# Side-chain replacements in a minibinder against a Flavobacterium peroxiredoxin

The target is a thioredoxin-dependent peroxiredoxin from Flavobacterium.

Target sequence: MIFTKITENTMPTLQEQIKALNEQLATQVPLETLMNFQHSITDLQATYSEKDTVKIGASFPEFELTDPSGQTIRLQDVHTEEKLIIAFFRGSWCPYCNLELQALEKALPLFHAKKSRLIAISPQKPVYNDNLQQTHRLSFPLLTDSENKLAQQLGITFRLQDFVRPHYQQLGIQLEDFNADSSGILPIPAIFVIDRNALIRYIYLDPDYRNRIEIATLTAQL

Starting minibinder sequence: MSEPARRFVEFQYRLFAPLYEALMKFIDDDADGDDDEADDAREYFADIFADYFKHLFAWGRRH

This is the structural model for those sequences.
């Protein structure tokens, strides 16, 4: 499609934008804070076990999630084509998630051409999903997974470590302001692709939240 | 505006304002032969970032 090709020629890719974001973080936050962010990542890499994570070929769980207007949304309400892309993100406070959601919106024509739809899931309150949709003009559903119940069933959660929380607070990020609970639990950013029978055909999951799937790689899985 | 909200707004602005400038430079550097499409890309991102900063500062005032 002309839009997709021209957009790629005139726009930085998601990976180029993430590179620039990492450079800005390195100049804008104290070194101690960056070191603790890095430690938070390496700690999760060492302690996270894929043994308990859902596998390719398994059925994706049924769910009841909340849309920005407060309506209950079930898997069958959004799984209306040959494939469904399900993106788990941390919240609107996360700059990597903001860049990823913009890139996913830009890629929607590629997904639609492959009879694929997209939803995004996080633990954040519905009001923040509404704001995020308006801010980035997102046209796909953003759903609230209250208390990370679905993400925990999938085995893709962790608790944000106590040592890094003061550094989040220094940047004005208090998770309980965005999420309706004080657990400190977050999903590891992930992409699932499920087929028309709700079987998982592809999983992207990386404990390093700075990494996101390339759009071309995701599109190749559809 | 509370102190945490001010820190959040300042942090987000300091990250995303330079990203916006880098995007405009990328489009300018790539605009060879695609001027109408470059203009459309500039306008799209200018609108999106204006909306983003507007919502960010409004959020900060409420918190």
């Amino acid at each position: 499609m002309i839009f997709t090709k021209i957009t790629e020629n005139t726009m930085p890719t998601l990976q180029e934008q993430i590179k620039a974001l990492n450079e800005q973080l390195a100049t804008q936050v104290p070194l101690e804070t960056l070191m603790n962010f890095q430690h938070s990542i390496t700690d999760l890499q060492a302690t996270y076990s894929e043994k308990d994570t859902v596998k390719i070929g398994a059925s994706f769980p049924e769910f009841e999630l909340t849309d920005p207007s407060g309506q209950t949304i079930r898997l069958q309400d959004v799984h209306t084509e040959e494939k469904l892309i399900i993106a788990f993100f941390r919240g609107s406070w996360c700059p990597y998630c903001n860049l990823e959601l913009q890139a996913l919106e830009k890629a929607l024509p590629l997904f639609h051409a492959k009879k694929s739809r997209l939803i995004a899931i996080s633990p954040q309150k519905p009001v923040y999903n509404d704001n995020l949709q308006q801010t980035h003009r997102l046209s796909f559903p953003l759903l609230t997974d209250s208390e990370n119940k679905l993400a925990q069933q999938l085995g893709i959660t962790f608790r944000l470590q106590d040592f890094v929380r003061p550094h989040y607070q220094q940047l004005g990020i208090q998770l309980e302001d965005f999420n309706a609970d004080s657990s400190g639990i977050l999903p590891i950013p992930a992409i699932f692709v499920i087929d028309r029978n709700a079987l998982i055909r592809y999983i992207y999951l990386d404990p390093d939240y700075r990494n996101r799937i390339e759009i071309a790689t995701l599109t190749a899985q559809l | 505006m509370s102190e945490p909200a001010r820190r959040f707004v300042e942090f987000q602005y300091r990250l995303f304002a330079p990203l916006y400038e880098a995007l405009m430079k990328f489009i300018d550097d790539d605009a060879d032969g695609d001027d109408d499409e470059a203009d459309d890309a500039r306008e799209y991102f200018a609108d999106i970032f204006a909306d983003y900063f507007k919502h960010l500062f409004a959020w900060g005032r409420r918190h």

All structures and binding changes described here are computed predictions, not measurements.

## Helix 1 beside the target's N-terminal loop

The first variant carries I27Q, on the binder's helix 1, and its predicted binding remains comparable to that of the starting design. I27 only grazes target T10, and the glutamine finds no stable partner. Elsewhere, binder R7 loses its hydrogen bond to the backbone of target Q170. In this pose the isoleucine seems to contribute too little for a polar substitute to matter. The starting design stays the running best.

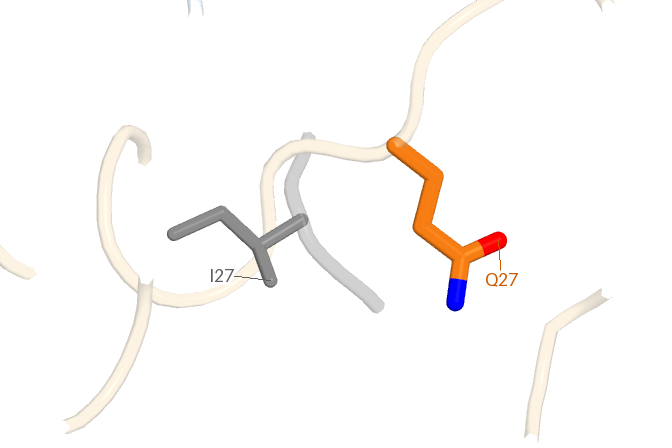
I27Q, with the old binder laid onto the new pose, the old side chain gray and the new one orange; target residues, blue in these close-ups, are here too distant to be drawn. Here and below, any dashes link polar atoms that lie close in one sampled model; the text goes by what most predictions agree on, which may be fewer bonds.

Put simply, the next replacement, D30N, is predicted to make the binder stick to the target more tightly. Aspartate and asparagine both just brush target N9 and T10, so the local contacts do not explain the gain. The changes lie elsewhere: binder F16 now packs against target N98, binder I27 settles onto target T10, and binder W59 hydrogen-bonds to target Y128, while binder Y52 and H55 lose their packing on target T135 and Q134, respectively. A neutral amide may be easier than a charged carboxylate to hold beside this loop. D30N is carried forward as the running best.

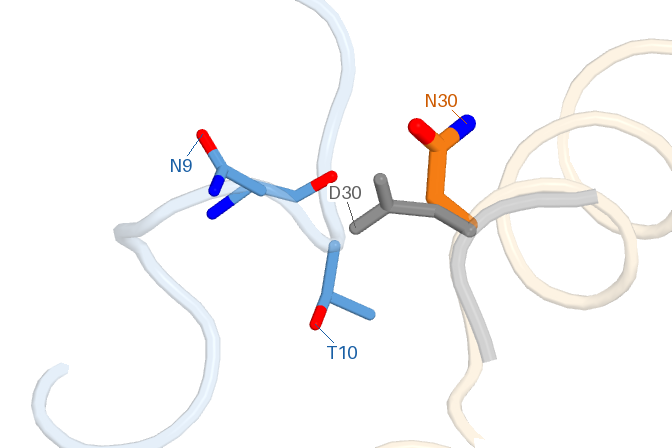
D30N beside target N9 and T10.

The F26S variant is one to drop, as it is predicted to bind the target worse. The phenylalanine ring lies across target T10, M11 and P12, whereas serine scarcely reaches T10 and P12. The neighbouring binder I27 also loses its hold on target T10. Methionine and proline offer a nonpolar surface, and a small hydroxyl side chain is probably a poor cover for it.

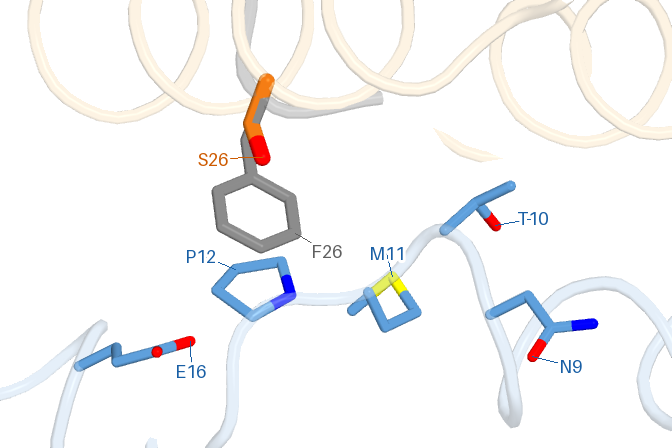
F26S with target N9, T10, M11, P12 and E16.

## Along the target-facing side of helix 1

Carrying L15R, the binder is severely impaired in predicted binding relative to the running best. L15 nestles among L21, Q24 and L25 of one target helix and P95 of another. Arginine keeps the contact with target P95 and hydrogen-bonds to the backbone of target W93, but gives up the rest.

The whole pose shifts as well. Binder F8 leaves target W93 for Y128 and N131, binder F11 moves onto that tryptophan, and binder R7 loses its contacts with target Q169 and Q170. The likely reading is that this largely nonpolar site cannot house a long, charged side chain, and a new hydrogen bond is poor compensation.

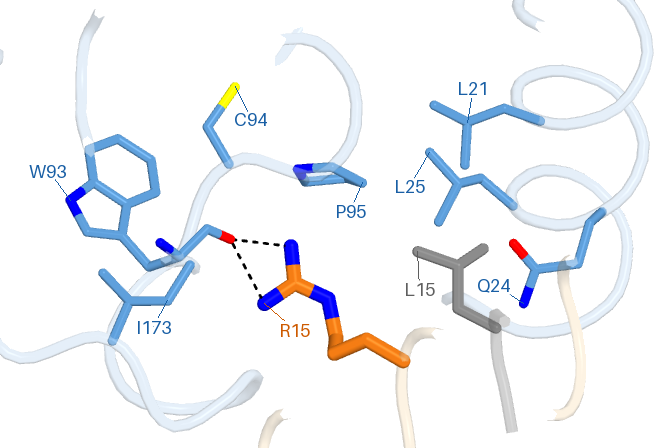
L15R among target L21, Q24, L25, W93, C94, P95 and I173.

In silico, I27L should lower affinity for the target. In the running best, I27 rests against target T10 and M11, while leucine makes only glancing contact with M11. Binder F45 picks up target I6, which does not offset the loss. The two side chains are isomers, so shape is the likely issue: isoleucine branches closer to the backbone and may put its bulk where the loop can reach it. The tolerated I27Q was made before D30N, when position 27 had little packing to lose.

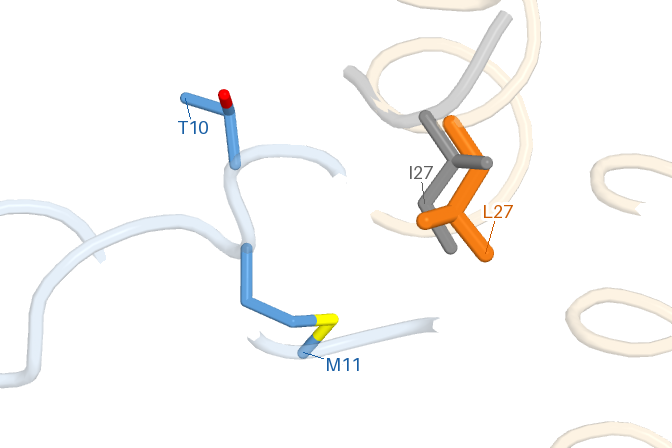
I27L next to target T10 and M11.

After F16S, modelled binding of the target deteriorates. The ring of F16 covers target P95 and N98, next to the site held by binder L15, and serine makes no lasting contact at all. Farther along the helix, binder I27 again comes off target T10. Aromatic rings pack well against proline, and losing that surface plausibly accounts for the decline.

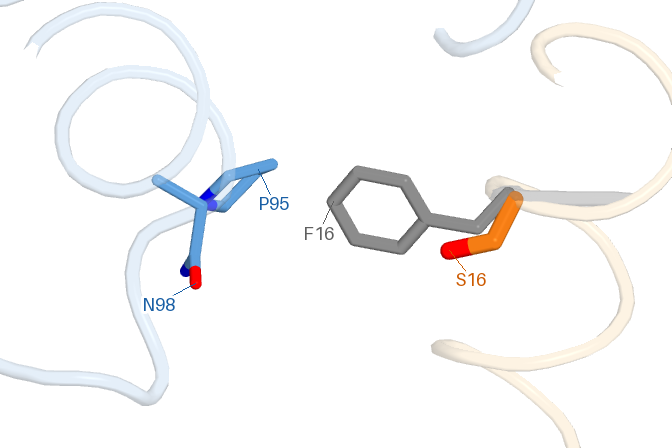
F16S with target P95 and N98.

Put simply, F11P makes the binder stick far less tightly in the prediction. F11 sits against target L25 and L171, bridging parts of the target that are distant in sequence, whereas proline only skims L171. The pose shifts: binder R7 loses target Q169 and Q170, and binder F8 loses target G172. Toward the other end of the helix, binder L23, F26 and I27 gain contacts with target Q17, E16 and P12, respectively.

Proline removes a large hydrophobic ring, and it also lacks the backbone NH needed for helical hydrogen bonding. Either could do the damage, and this variant cannot separate them.

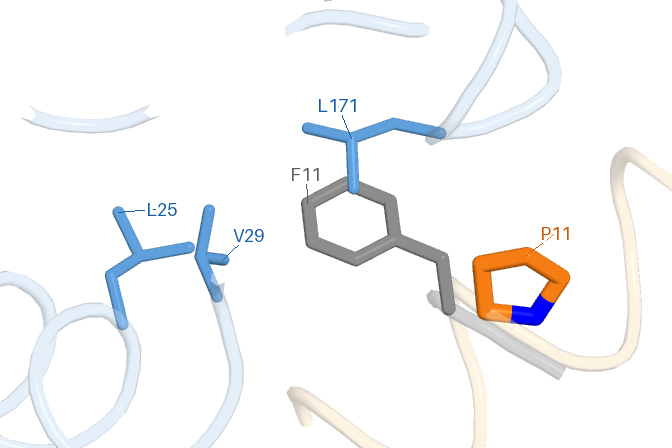
F11P with target L25, V29 and L171.

## The target-facing side of helix 2

The D51N variant is a keeper, predicted to bind the target better. D51 forms a salt bridge with target R137. Asparagine gives up that charge pairing but still lies against the arginine, and it hydrogen-bonds to the backbone of target Q134 and T135. Unlike a carboxylate, its amide can donate to backbone carbonyls, which are often available where a helix ends. That may be worth more here than the salt bridge.

Contacts on helix 1 change too, and may share in the gain. Binder F11 adds target V29, binder L23 trades target M11 for Q17, and binder F26 trades target T10 and M11 for E16. The running best now carries D30N and D51N.

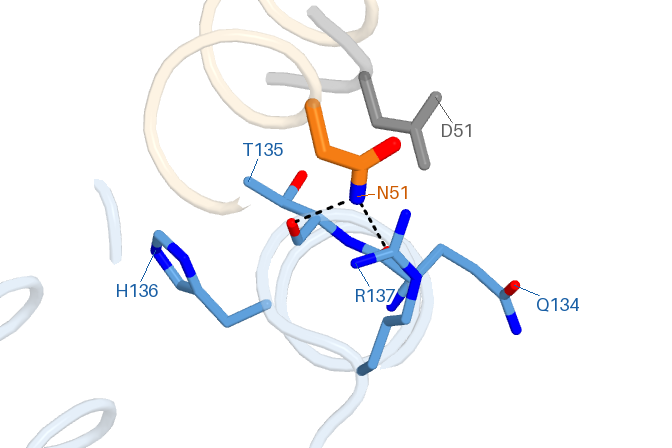
D51N beside target Q134, T135, H136 and R137.

Carrying H55Y, the binder is essentially unchanged in expected binding relative to the running best. One turn beyond binder N51, H55 leans on target Q134 and T135. Tyrosine preserves that packing and adds a hydrogen bond to Q134, while binder F11 loses touch with target V29. Either ring seems to serve, and the extra hydrogen bond may only replace one made with water. Histidine stays.

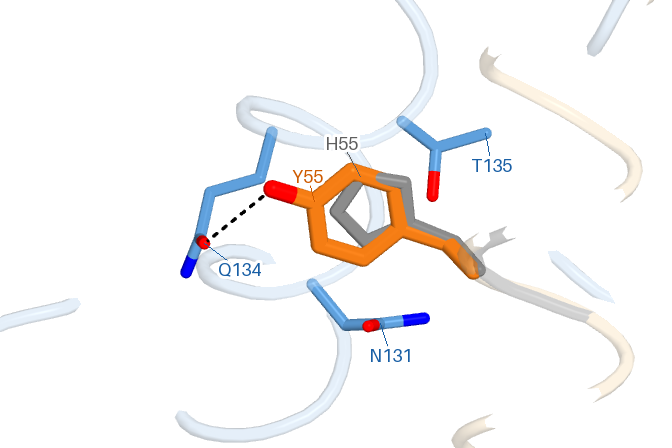
H55Y with target N131, Q134 and T135.

In silico, F45L should not appreciably alter affinity for the target. F45 reaches from helix 2 to target M11, P12 and Q17, and the smaller leucine retains only a faint contact with M11. The contacts do not explain why this costs so little, though binder helix 1 also covers target P12 and Q17 and might make the ring partly redundant. The running best keeps F45.

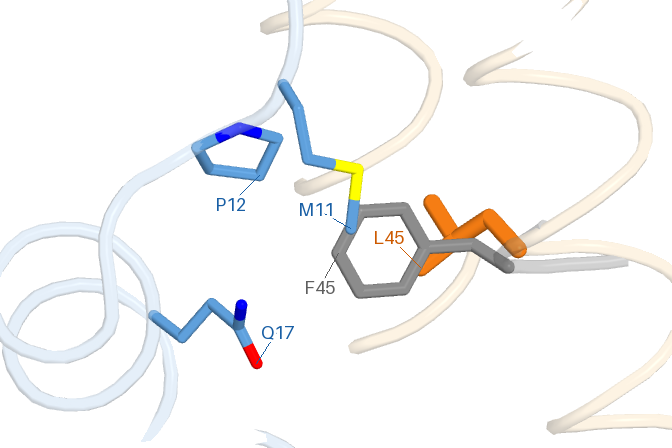
F45L with target M11, P12 and Q17.

## Around the edges of the interface

Predicted binding after R7Q remains comparable. Near the start of helix 1, R7 hydrogen-bonds to the backbone of target Q169 and lies along Q170. Glutamine is shorter and makes only marginal contact with the target stretch from Q169 to G172. The arginine's interactions therefore seem to add little, which suggests that their loss was not the main problem with L15R or F11P. The replacement is not carried forward.

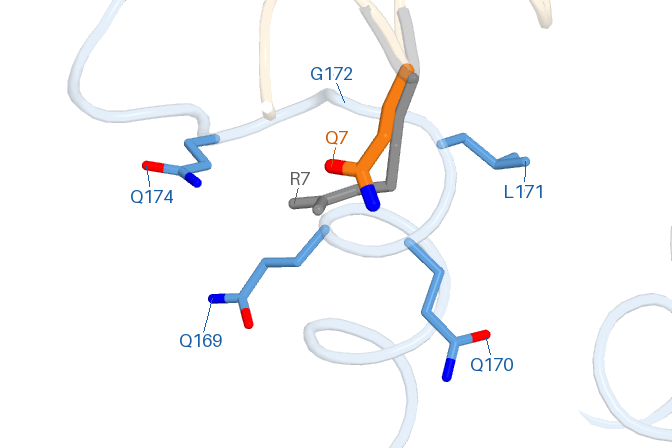
R7Q near target Q169, Q170, L171, G172 and Q174.

Put simply, F26I is expected to leave the binder sticking much as before. In the running best, F26 contacts target P12 and E16, and isoleucine keeps only P12. Set beside F26S, this suggests that nonpolar packing on the proline matters more than an aromatic ring. The comparison is imperfect, because serine was tried before D51N, when the ring also covered target T10 and M11. F26 stays.

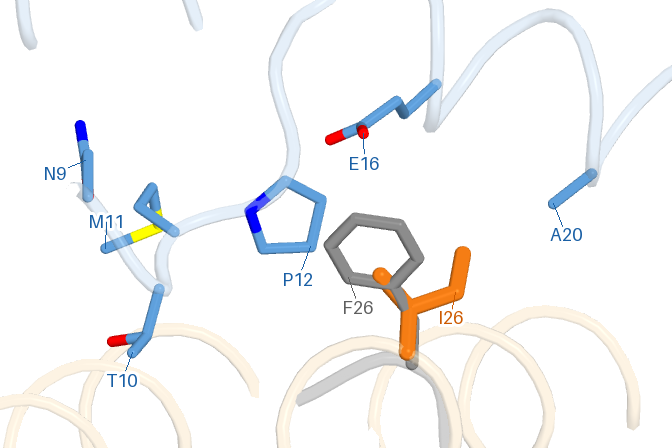
F26I with target N9, T10, M11, P12, E16 and A20.

The R7E variant brings no real gain or loss in predicted binding. Like glutamine, glutamate forfeits the arginine's backbone hydrogen bond and packing, and merely brushes target Q169 through G172. Over on helix 2, binder N51 gains a hydrogen bond to target R137. Positive, neutral and negative side chains all fare about equally at binder position 7, so this part of the target appears to have no strong charge preference. The running best is unchanged.

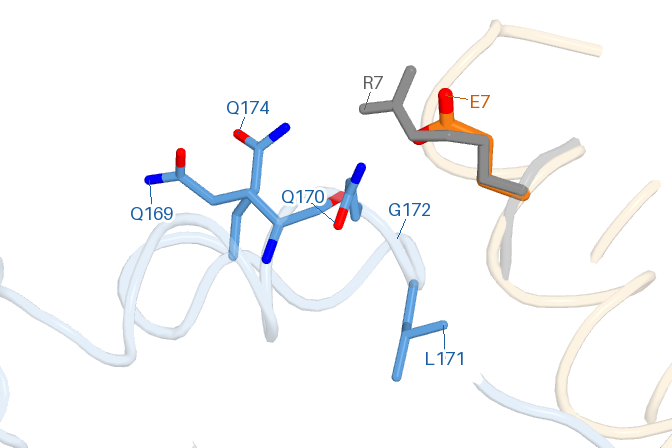
R7E near target Q169, Q170, L171, G172 and Q174.

Carrying F26V, the binder is about level with the running best in computed binding. Valine, like isoleucine, holds on to target P12 and lets go of E16. Binder E37 gains packing on target T10, while binder F11 loses target V29 and binder L23 loses target P12. Even a small branched hydrocarbon seems sufficient at position 26 in this background, but it offers no advantage and is not kept.

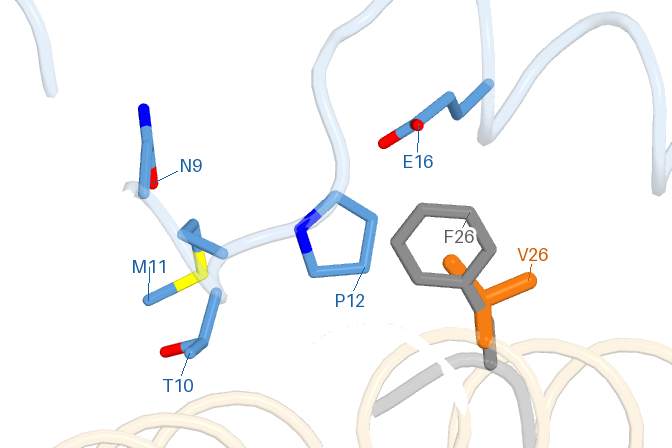
F26V with target N9, T10, M11, P12 and E16.

In silico, R62N should leave affinity about where it is. At the far end of helix 2, R62 only just reaches target N131, and asparagine has no consistent contact. With so little interaction to begin with, the length and charge of this side chain probably matter little. R62 is retained.

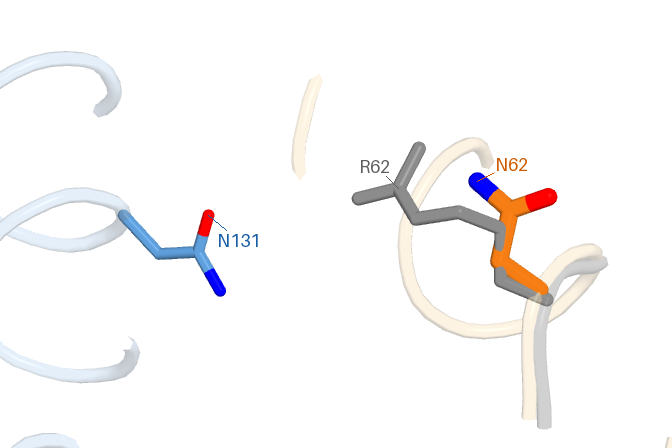
R62N with target N131.

## The interface as a whole

The best design overall carries D30N and D51N, each an aspartate replaced by its neutral amide. It is predicted to bind far better than the starting design, and its interface is modelled with confidence.

Final sequence: MSEPARRFVEFQYRLFAPLYEALMKFIDDNADGDDDEADDAREYFADIFANYFKHLFAWGRRH

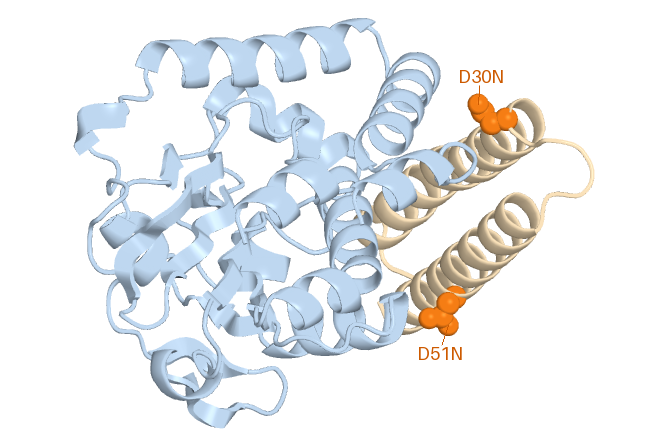
The whole final complex, with the target pale blue, the binder pale orange and the side chains from D30N and D51N as orange spheres.

The predictions favor a binder built around the hydrophobic face of helix 1. They favor phenylalanine at position 11 against target L25 and L171, leucine at 15 among target L21, L25 and P95, and phenylalanine at 16 over target P95. Binder F8, L19 and L23 extend this face in the model, although none was varied. Beside the target's N-terminal loop, binder position 26 appears to want a nonpolar side chain that reaches target P12, with phenylalanine, isoleucine and valine all serving, and position 27 does better with isoleucine than with leucine.

Among the binder's polar positions, the predictions favor asparagine over aspartate both at 30, beside target T10, and at 51, where the amide meets the backbone of target Q134 and T135. Binder positions 7, 45, 55 and 62 tolerate the replacements tried. The choices to avoid are serine in place of the rings at 16 and 26 and, above all, arginine at 15 or proline at 11, each of which shifts the modelled pose and sharply weakens predicted binding.